Target, an HPt domain-containing protein from Rhodobacterales: MTDYAEKVLQIRHRFLANLEQRLGGIEAEIRRVEQGAPGAAADLHLALHDLTGNAAMLGLDEMTAEARRGLAVLEGGRLEAEAGRAAALDDIRASVARLLELKK

Starting antibody Fv, heavy and light variable domains: VH: EVQLVESGGGLVQPGGSLRLSCAASGFFISDYGIHWVRQAPGKGLEWVASINLEYDIKSYADSVKGRFTISADTSKNTAYLQMNSLRAEDTAVYYCARTSTPYFGLVIRFPYWGQGTLVTVSS VL: DIQMTQSPSSLSASVGDRVTITCRASQSIGNDLAWYQQKPGKAPKLLIYSARYLQSGVPSRFSGSRSGTDFTLTISSLQPEDFATYYCQQAGFIGEPSTFGQGTKVEIK

Numbering is sequential along each chain. Antibody residues are marked heavy or light, and unmarked residues belong to the target.

The site lay across the target's helices. Heavy CDR-H2 covered Ile11 and Arg14 and formed a salt bridge with Arg22. Heavy CDR-H3 reached from Arg22 to Asp50, Asn54 and Met57. Light CDR-L2 and the framework residue light Tyr49 lay against His45, Leu46, His49 and Glu75, while light CDR-L3 touched Tyr4, Ile11 and Met57.

All the structures and effects described here were computed, and none was checked by experiment. Each mutant was compared with the parent sequence, meaning the best design up to that point.

Heavy I57K + heavy Y103W + light Y49P was predicted to weaken binding greatly. In the parent sequence, heavy Ile57 rested on Ile11, heavy Tyr103 lay against Arg22 and Gly25, and light Tyr49 hydrogen-bonded to His45 while covering Leu46 and His49. The mutant could not be placed reliably on the target. A charge beside a hydrophobic residue, a larger ring and a framework proline were all plausible causes.

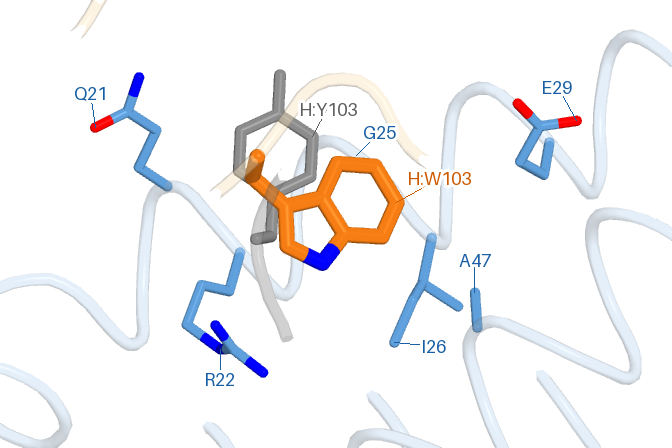
Heavy Y103W near Arg22 and Gly25, with the old side chain gray, the new one orange and target residues blue. Throughout, dashed lines are the polar contacts of just the one model drawn; the discussion ignores those that don't recur across predictions.

With heavy G105E + light F93I, computed binding went down. Heavy Gly105 had only grazed Asn54, and light Phe93 had covered Ile11 and Met57. No dependable complex emerged. Glutamate may have crowded the loop, or isoleucine may have lacked the reach of the ring.

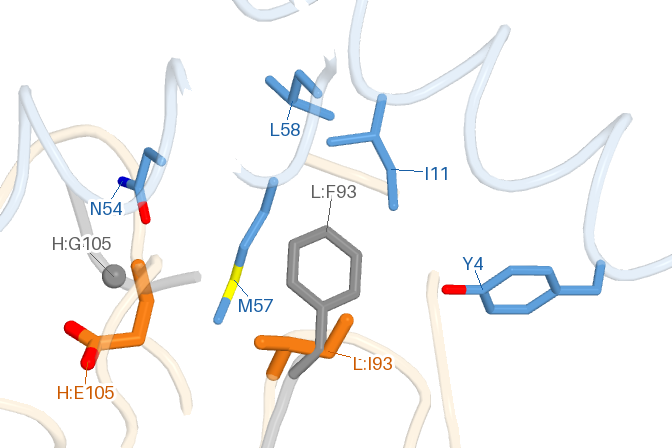
Light F93I and heavy G105E, laid onto the parent's pose, with Ile11, Asn54 and Met57.

Heavy Y55F + heavy V107I + heavy P111G was predicted to strengthen binding. Heavy Phe55 gave up the tyrosine's hydrogen bonds to Gln10 and Arg22, kept Ile11 and Arg14, and added Phe15, a patch that plausibly suited a nonpolar ring. Heavy Ile107 reached Gly53 as well as Met57, and heavy Leu106 gained a backbone hydrogen bond to Asn54. Heavy position 111 made no lasting contact before or after. No swap could be credited alone, and all three entered the parent sequence.

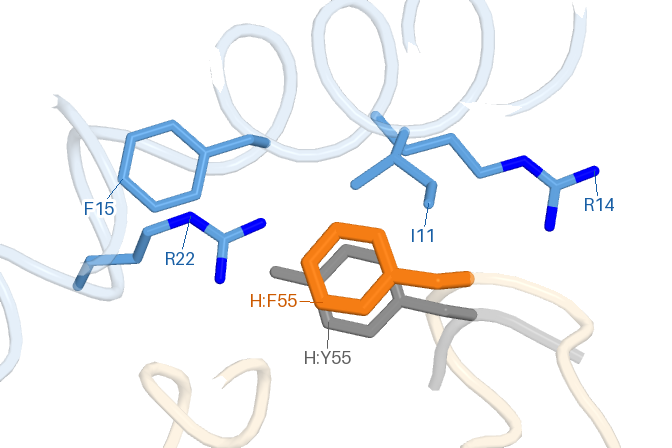
Heavy Y55F with Ile11, Arg14, Phe15 and Arg22.

Heavy E54D + heavy F104L sent computed binding up. The shorter heavy Asp54 kept the Arg22 salt bridge but lost hydrogen bonds to Arg14 and Asn18. Heavy Leu104 let go of Phe15, Arg22 and Ile26, stayed against Asp50 and Leu51, and now packed against Asn54, to which its backbone remained bonded. Heavy Phe55 also settled against Arg22. Smaller side chains may have let the loops seat better, although the contacts did not clearly explain the gain. Both swaps were carried forward.

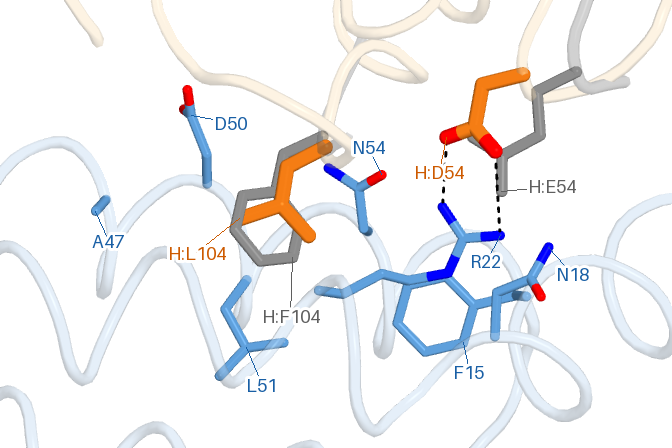
Heavy F104L and heavy E54D with Arg22, Asp50, Leu51 and Asn54.

For heavy Y103D + light S50E, computed binding fell steeply. Heavy Tyr103 had lain along Gln21 and Arg22, and light Ser50 had hydrogen-bonded to His49. The mutant's position was uncertain. Losing the ring may have mattered, as may adding negative charge to a site that already held Asp50 and Glu75.

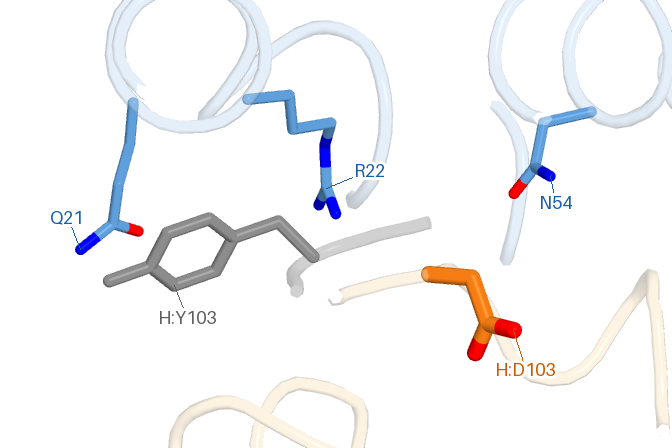
Heavy Y103D, laid onto the parent's pose, with Gln21, Arg22 and Asn54.

Heavy N52S + heavy T101S was predicted to make binding much weaker. Heavy position 52 had no stable target contact in either form. Heavy Thr101 had packed against Ala47 and Asp50 and hydrogen-bonded to the latter, whereas serine only skimmed them. The backbone bonds from heavy Leu104 and heavy Leu106 to Asn54 also vanished. Threonine's methyl group may have helped seat the loop, though an indirect effect of heavy N52S remained possible.

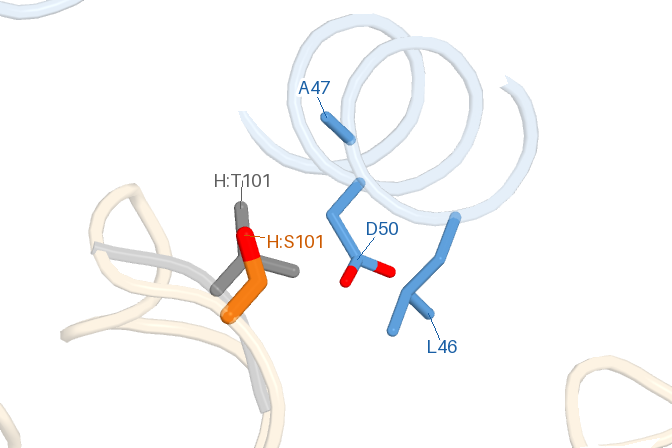
Heavy T101S with Leu46, Ala47 and Asp50.

Heavy Y103Q + light Y49F + light S50T brought computed binding sharply down. The swaps removed the ring beside Arg22, deleted the hydroxyl from the residue bonded to His45, and added a methyl group next to His49. Without a trustworthy model of the complex, their effects could not be separated.

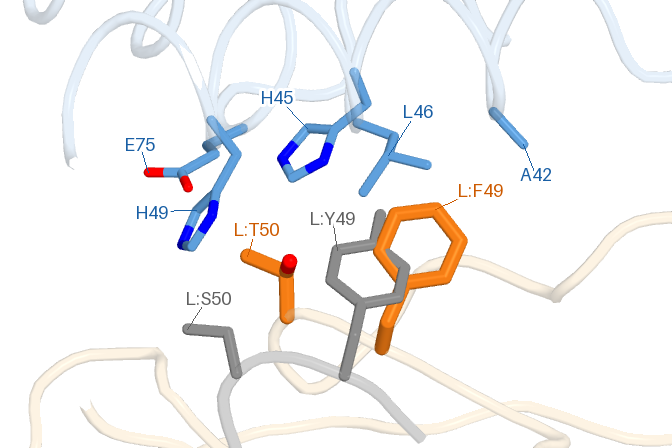
Light Y49F and light S50T with His45, Leu46 and His49.

With heavy T101R + light G92F, the prediction was for far weaker binding. Both swaps put large side chains where small ones had been, heavy Thr101 against Asp50 and light Gly92 just within reach of Met57. Crowding was a possibility, but the mutant found no convincing placement in which to examine it.

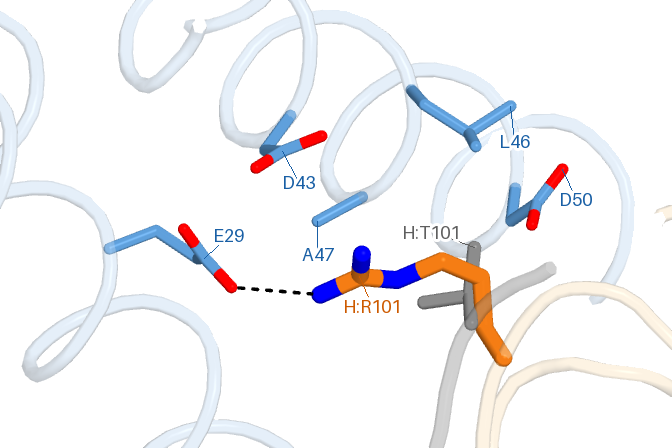
Heavy T101R with Glu29, Leu46, Ala47 and Asp50.

Heavy G33A + light G95L drove computed binding strongly up. Neither glycine had made a steady contact, and heavy Ala33 made none either. Light Leu95, however, packed against Tyr4, Lys7 and Ile11, while light Phe93 left Ile11. Heavy Asp56 gained a backbone hydrogen bond to Lys7, and heavy Ile107 reached Asp50. Leucine probably buried nonpolar surface that glycine had left uncovered, though alanine may also have steadied CDR-H1. This mutant became the parent sequence.

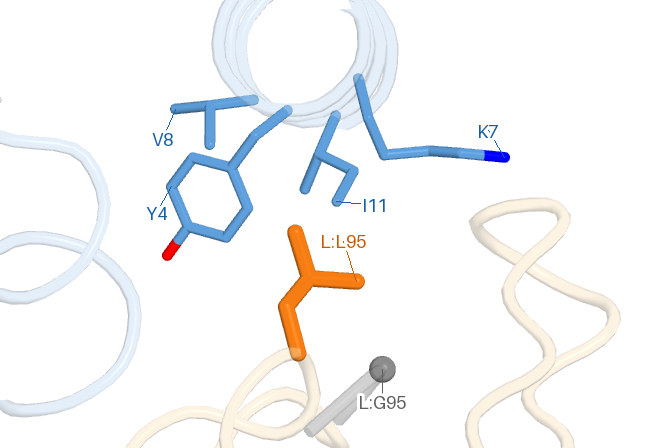
Light G95L with Tyr4, Lys7, Val8 and Ile11.

Heavy T101R + light S56R left computed binding about the same, and the parent sequence stayed. Heavy Arg101 exchanged the Asp50 hydrogen bond for a salt bridge to Glu29. Light Ser56 had scarcely met the target, whereas light Arg56 paired with Asp43 but came close to the like charge of Arg32. Gains and costs may have cancelled. Arginine could evidently fit at heavy 101, which suggested that the earlier loss involved light G92F or the different parent.

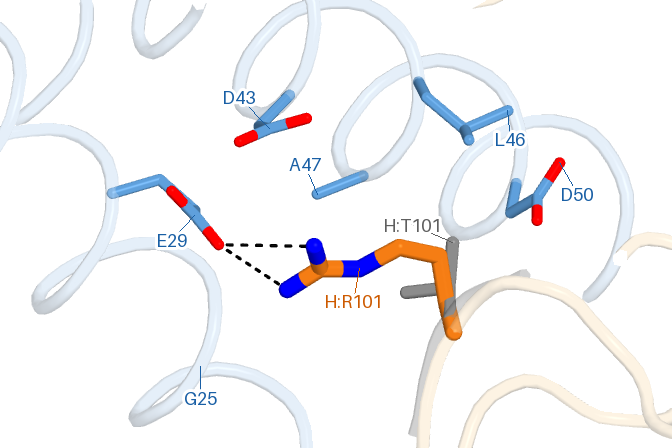
Heavy T101R with Glu29, Ala47 and Asp50.

Heavy Y103I + heavy L106Q was predicted to weaken binding severely. Heavy Ile103 hardly reached Arg22 and lost the tyrosine's hydrogen bonds to it and to Gln21. Heavy Gln106 hydrogen-bonded to Asn54 but abandoned Ile11 and Leu58. A polar side chain was probably a poor substitute for leucine between those hydrophobic residues.

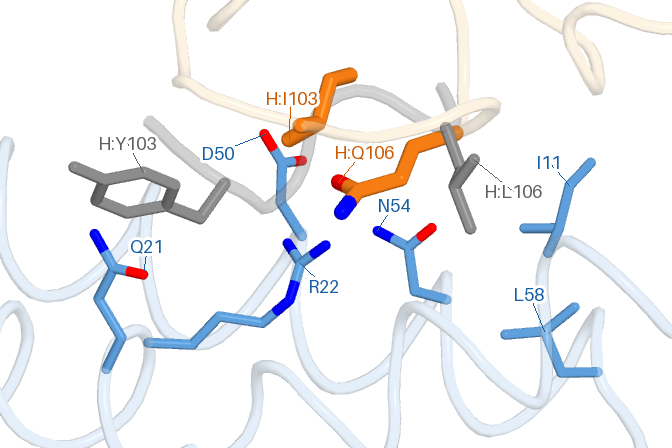
Heavy L106Q and heavy Y103I with Ile11, Arg22, Asn54 and Leu58.

Under heavy F55D + heavy Y103D, computed binding went far down. Heavy Asp55 made a salt bridge with Arg14 but lost the ring's packing against Ile11, Phe15 and Arg22. Heavy Asp103 left Gln21 and Arg22 and hydrogen-bonded to Asn54, close to the like-charged Asp50. Heavy Asp54 lost its Arg22 salt bridge as well. The new polar contacts apparently could not repay these losses.

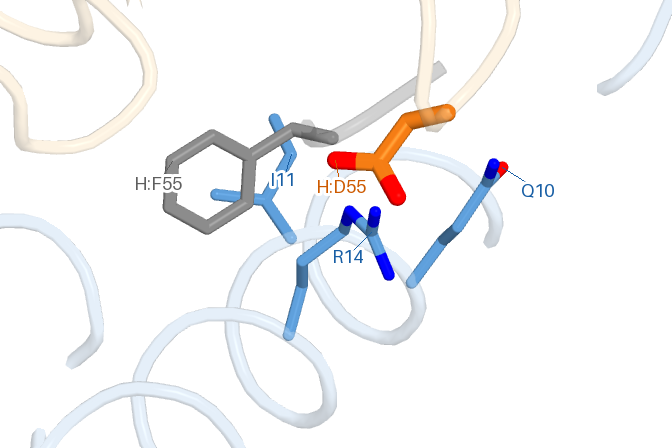
Heavy F55D, with the parent laid onto the new pose, beside Gln10, Ile11 and Arg14.

Heavy I107V + light Q55L made no appreciable difference to computed binding and was not kept. Heavy Val107 retained Met57 but lost Asp50 and Gly53, and light position 55 only brushed Leu46 with either side chain. Isoleucine's extra reach therefore seemed dispensable in this setting.

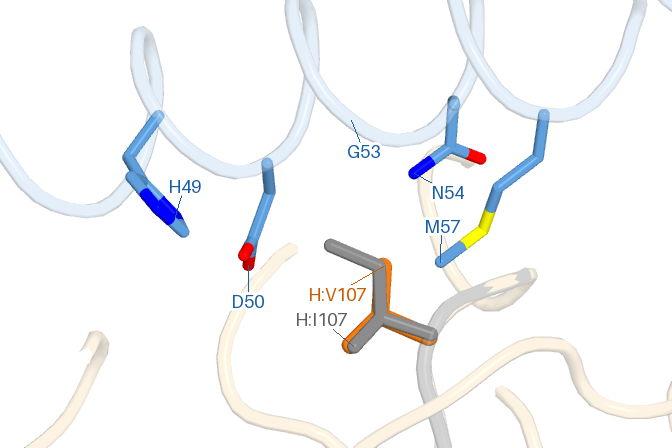
Heavy I107V with Asp50, Gly53 and Met57.

After heavy S100K + light Y49W, computed binding held roughly level, so the parent sequence was retained. Heavy Lys100 touched Leu46 as serine had. Light Trp49 lost the His45 hydrogen bond but still covered His45, Leu46 and His49, suggesting that this bond was not essential when a large ring was present.

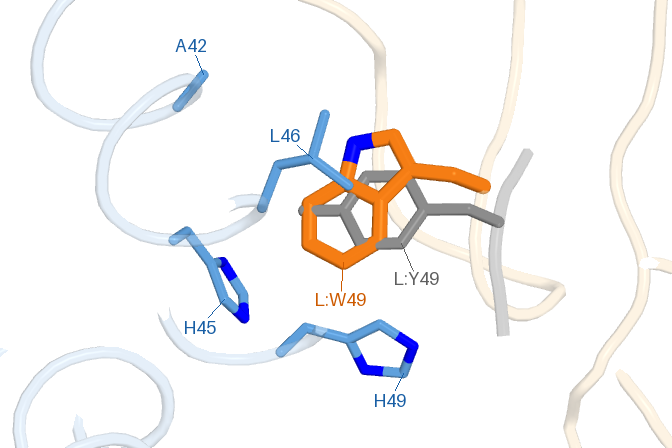
Light Y49W with His45, Leu46 and His49.

Heavy I57M + heavy Y103D lowered computed binding drastically. Heavy Met57 lay against Lys7 instead of Ile11, and heavy Asp103 held no lasting contact. Heavy Phe55 slipped off Phe15 and Arg22, and heavy Asp54 switched its salt bridge from Arg22 to Arg14. Removing the tyrosine may have loosened the whole grip around Arg22.

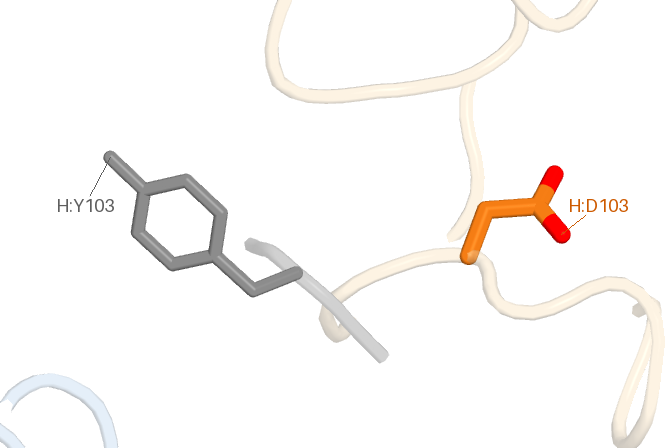
Heavy Y103D, with the parent laid onto the new pose and no target residue near enough to draw.

Heavy L104Y + light F93H was predicted to weaken binding by a wide margin. Heavy Tyr104 kept leucine's contacts, added Phe15 and hydrogen-bonded to the Arg22 backbone, so its contacts did not explain the drop. Light His93 kept Met57 but lost Val8 and Leu58. The more polar ring may have suited that hydrophobic patch poorly, or tyrosine may have strained the heavy loop.

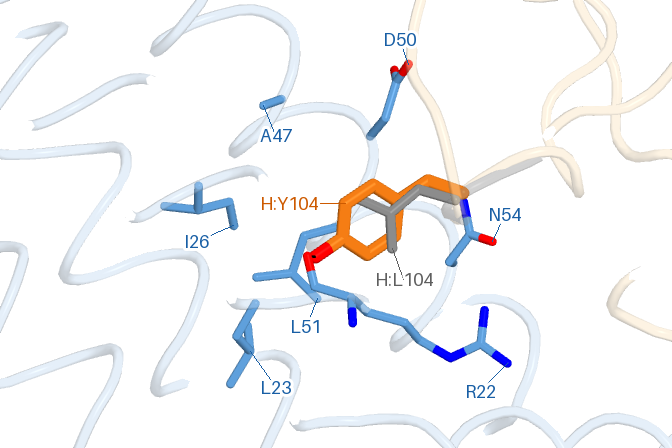
Heavy L104Y with Arg22, Asp50, Leu51 and Asn54.

With heavy Y103F + light L95P, computed binding declined. Heavy Phe103 preserved the packing and the backbone bond to Arg22 but lost the hydrogen bond to Gln21. Light Pro95 only grazed Tyr4 and Lys7 and no longer reached Ile11. Elsewhere, heavy Leu106 lost its backbone bond to Asn54. The missing leucine surface was a likely contributor, though the hydroxyl could also have mattered.

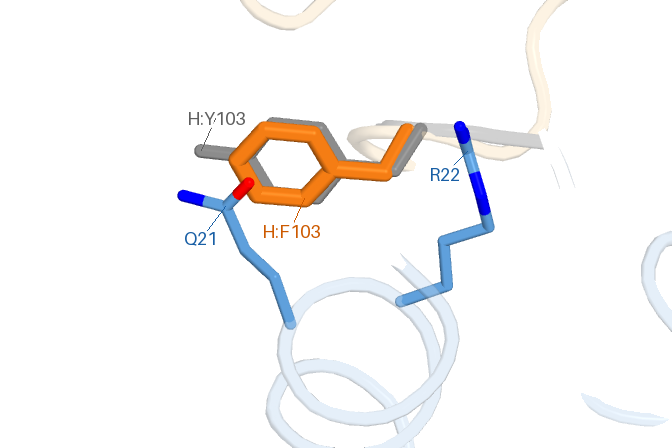
Heavy Y103F with Gln21 and Arg22.

The best design overall carried heavy G33A + E54D + Y55F + F104L + V107I + P111G together with light G95L. It was predicted to bind far more strongly than the start, with a confidently modelled interface.

Its sequence: VH: EVQLVESGGGLVQPGGSLRLSCAASGFFISDYAIHWVRQAPGKGLEWVASINLDFDIKSYADSVKGRFTISADTSKNTAYLQMNSLRAEDTAVYYCARTSTPYLGLIIRFGYWGQGTLVTVSS VL: DIQMTQSPSSLSASVGDRVTITCRASQSIGNDLAWYQQKPGKAPKLLIYSARYLQSGVPSRFSGSRSGTDFTLTISSLQPEDFATYYCQQAGFILEPSTFGQGTKVEIK

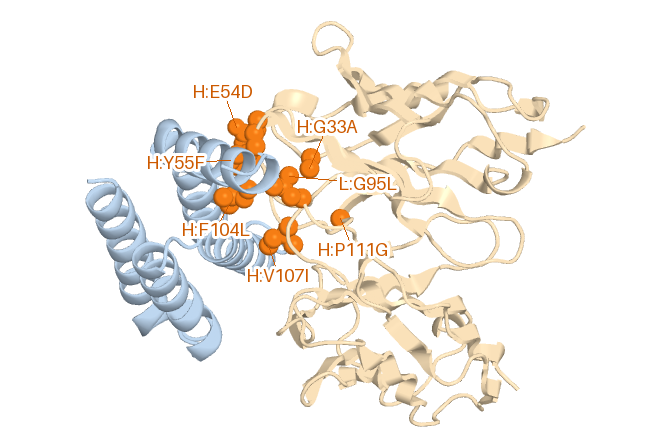
The whole final complex, with the target pale blue, the antibody pale orange and side chains that differ from the start as orange spheres.

The predictions favored nonpolar cover for the surface running from Tyr4 through Ile11 and Phe15 to Met57 and Leu58. This came from phenylalanine at heavy 55 and light 93, leucine at heavy 106 and light 95, and isoleucine at heavy 57. Leucine at heavy 104 sat against Leu51 and Asn54, and heavy 107 took isoleucine or valine.

Among the polar contacts, the predictions favored heavy Asp54 and heavy Tyr103 at Arg22, heavy Thr101 and heavy Arg109 at Asp50, and CDR-H3 backbone bonds to Asn54. Around His45 and His49, they favored tyrosine or tryptophan at light 49, with serine at light 50.

The predictions argued against putting polar groups on the hydrophobic surface, shrinking heavy Thr101 to serine, or replacing heavy Tyr103. Every mutant that lacked this tyrosine had weaker computed binding, although each also carried another swap. New salt bridges did not by themselves raise computed binding, and the largest predicted gain came with a hydrophobic side chain placed against previously underused surface.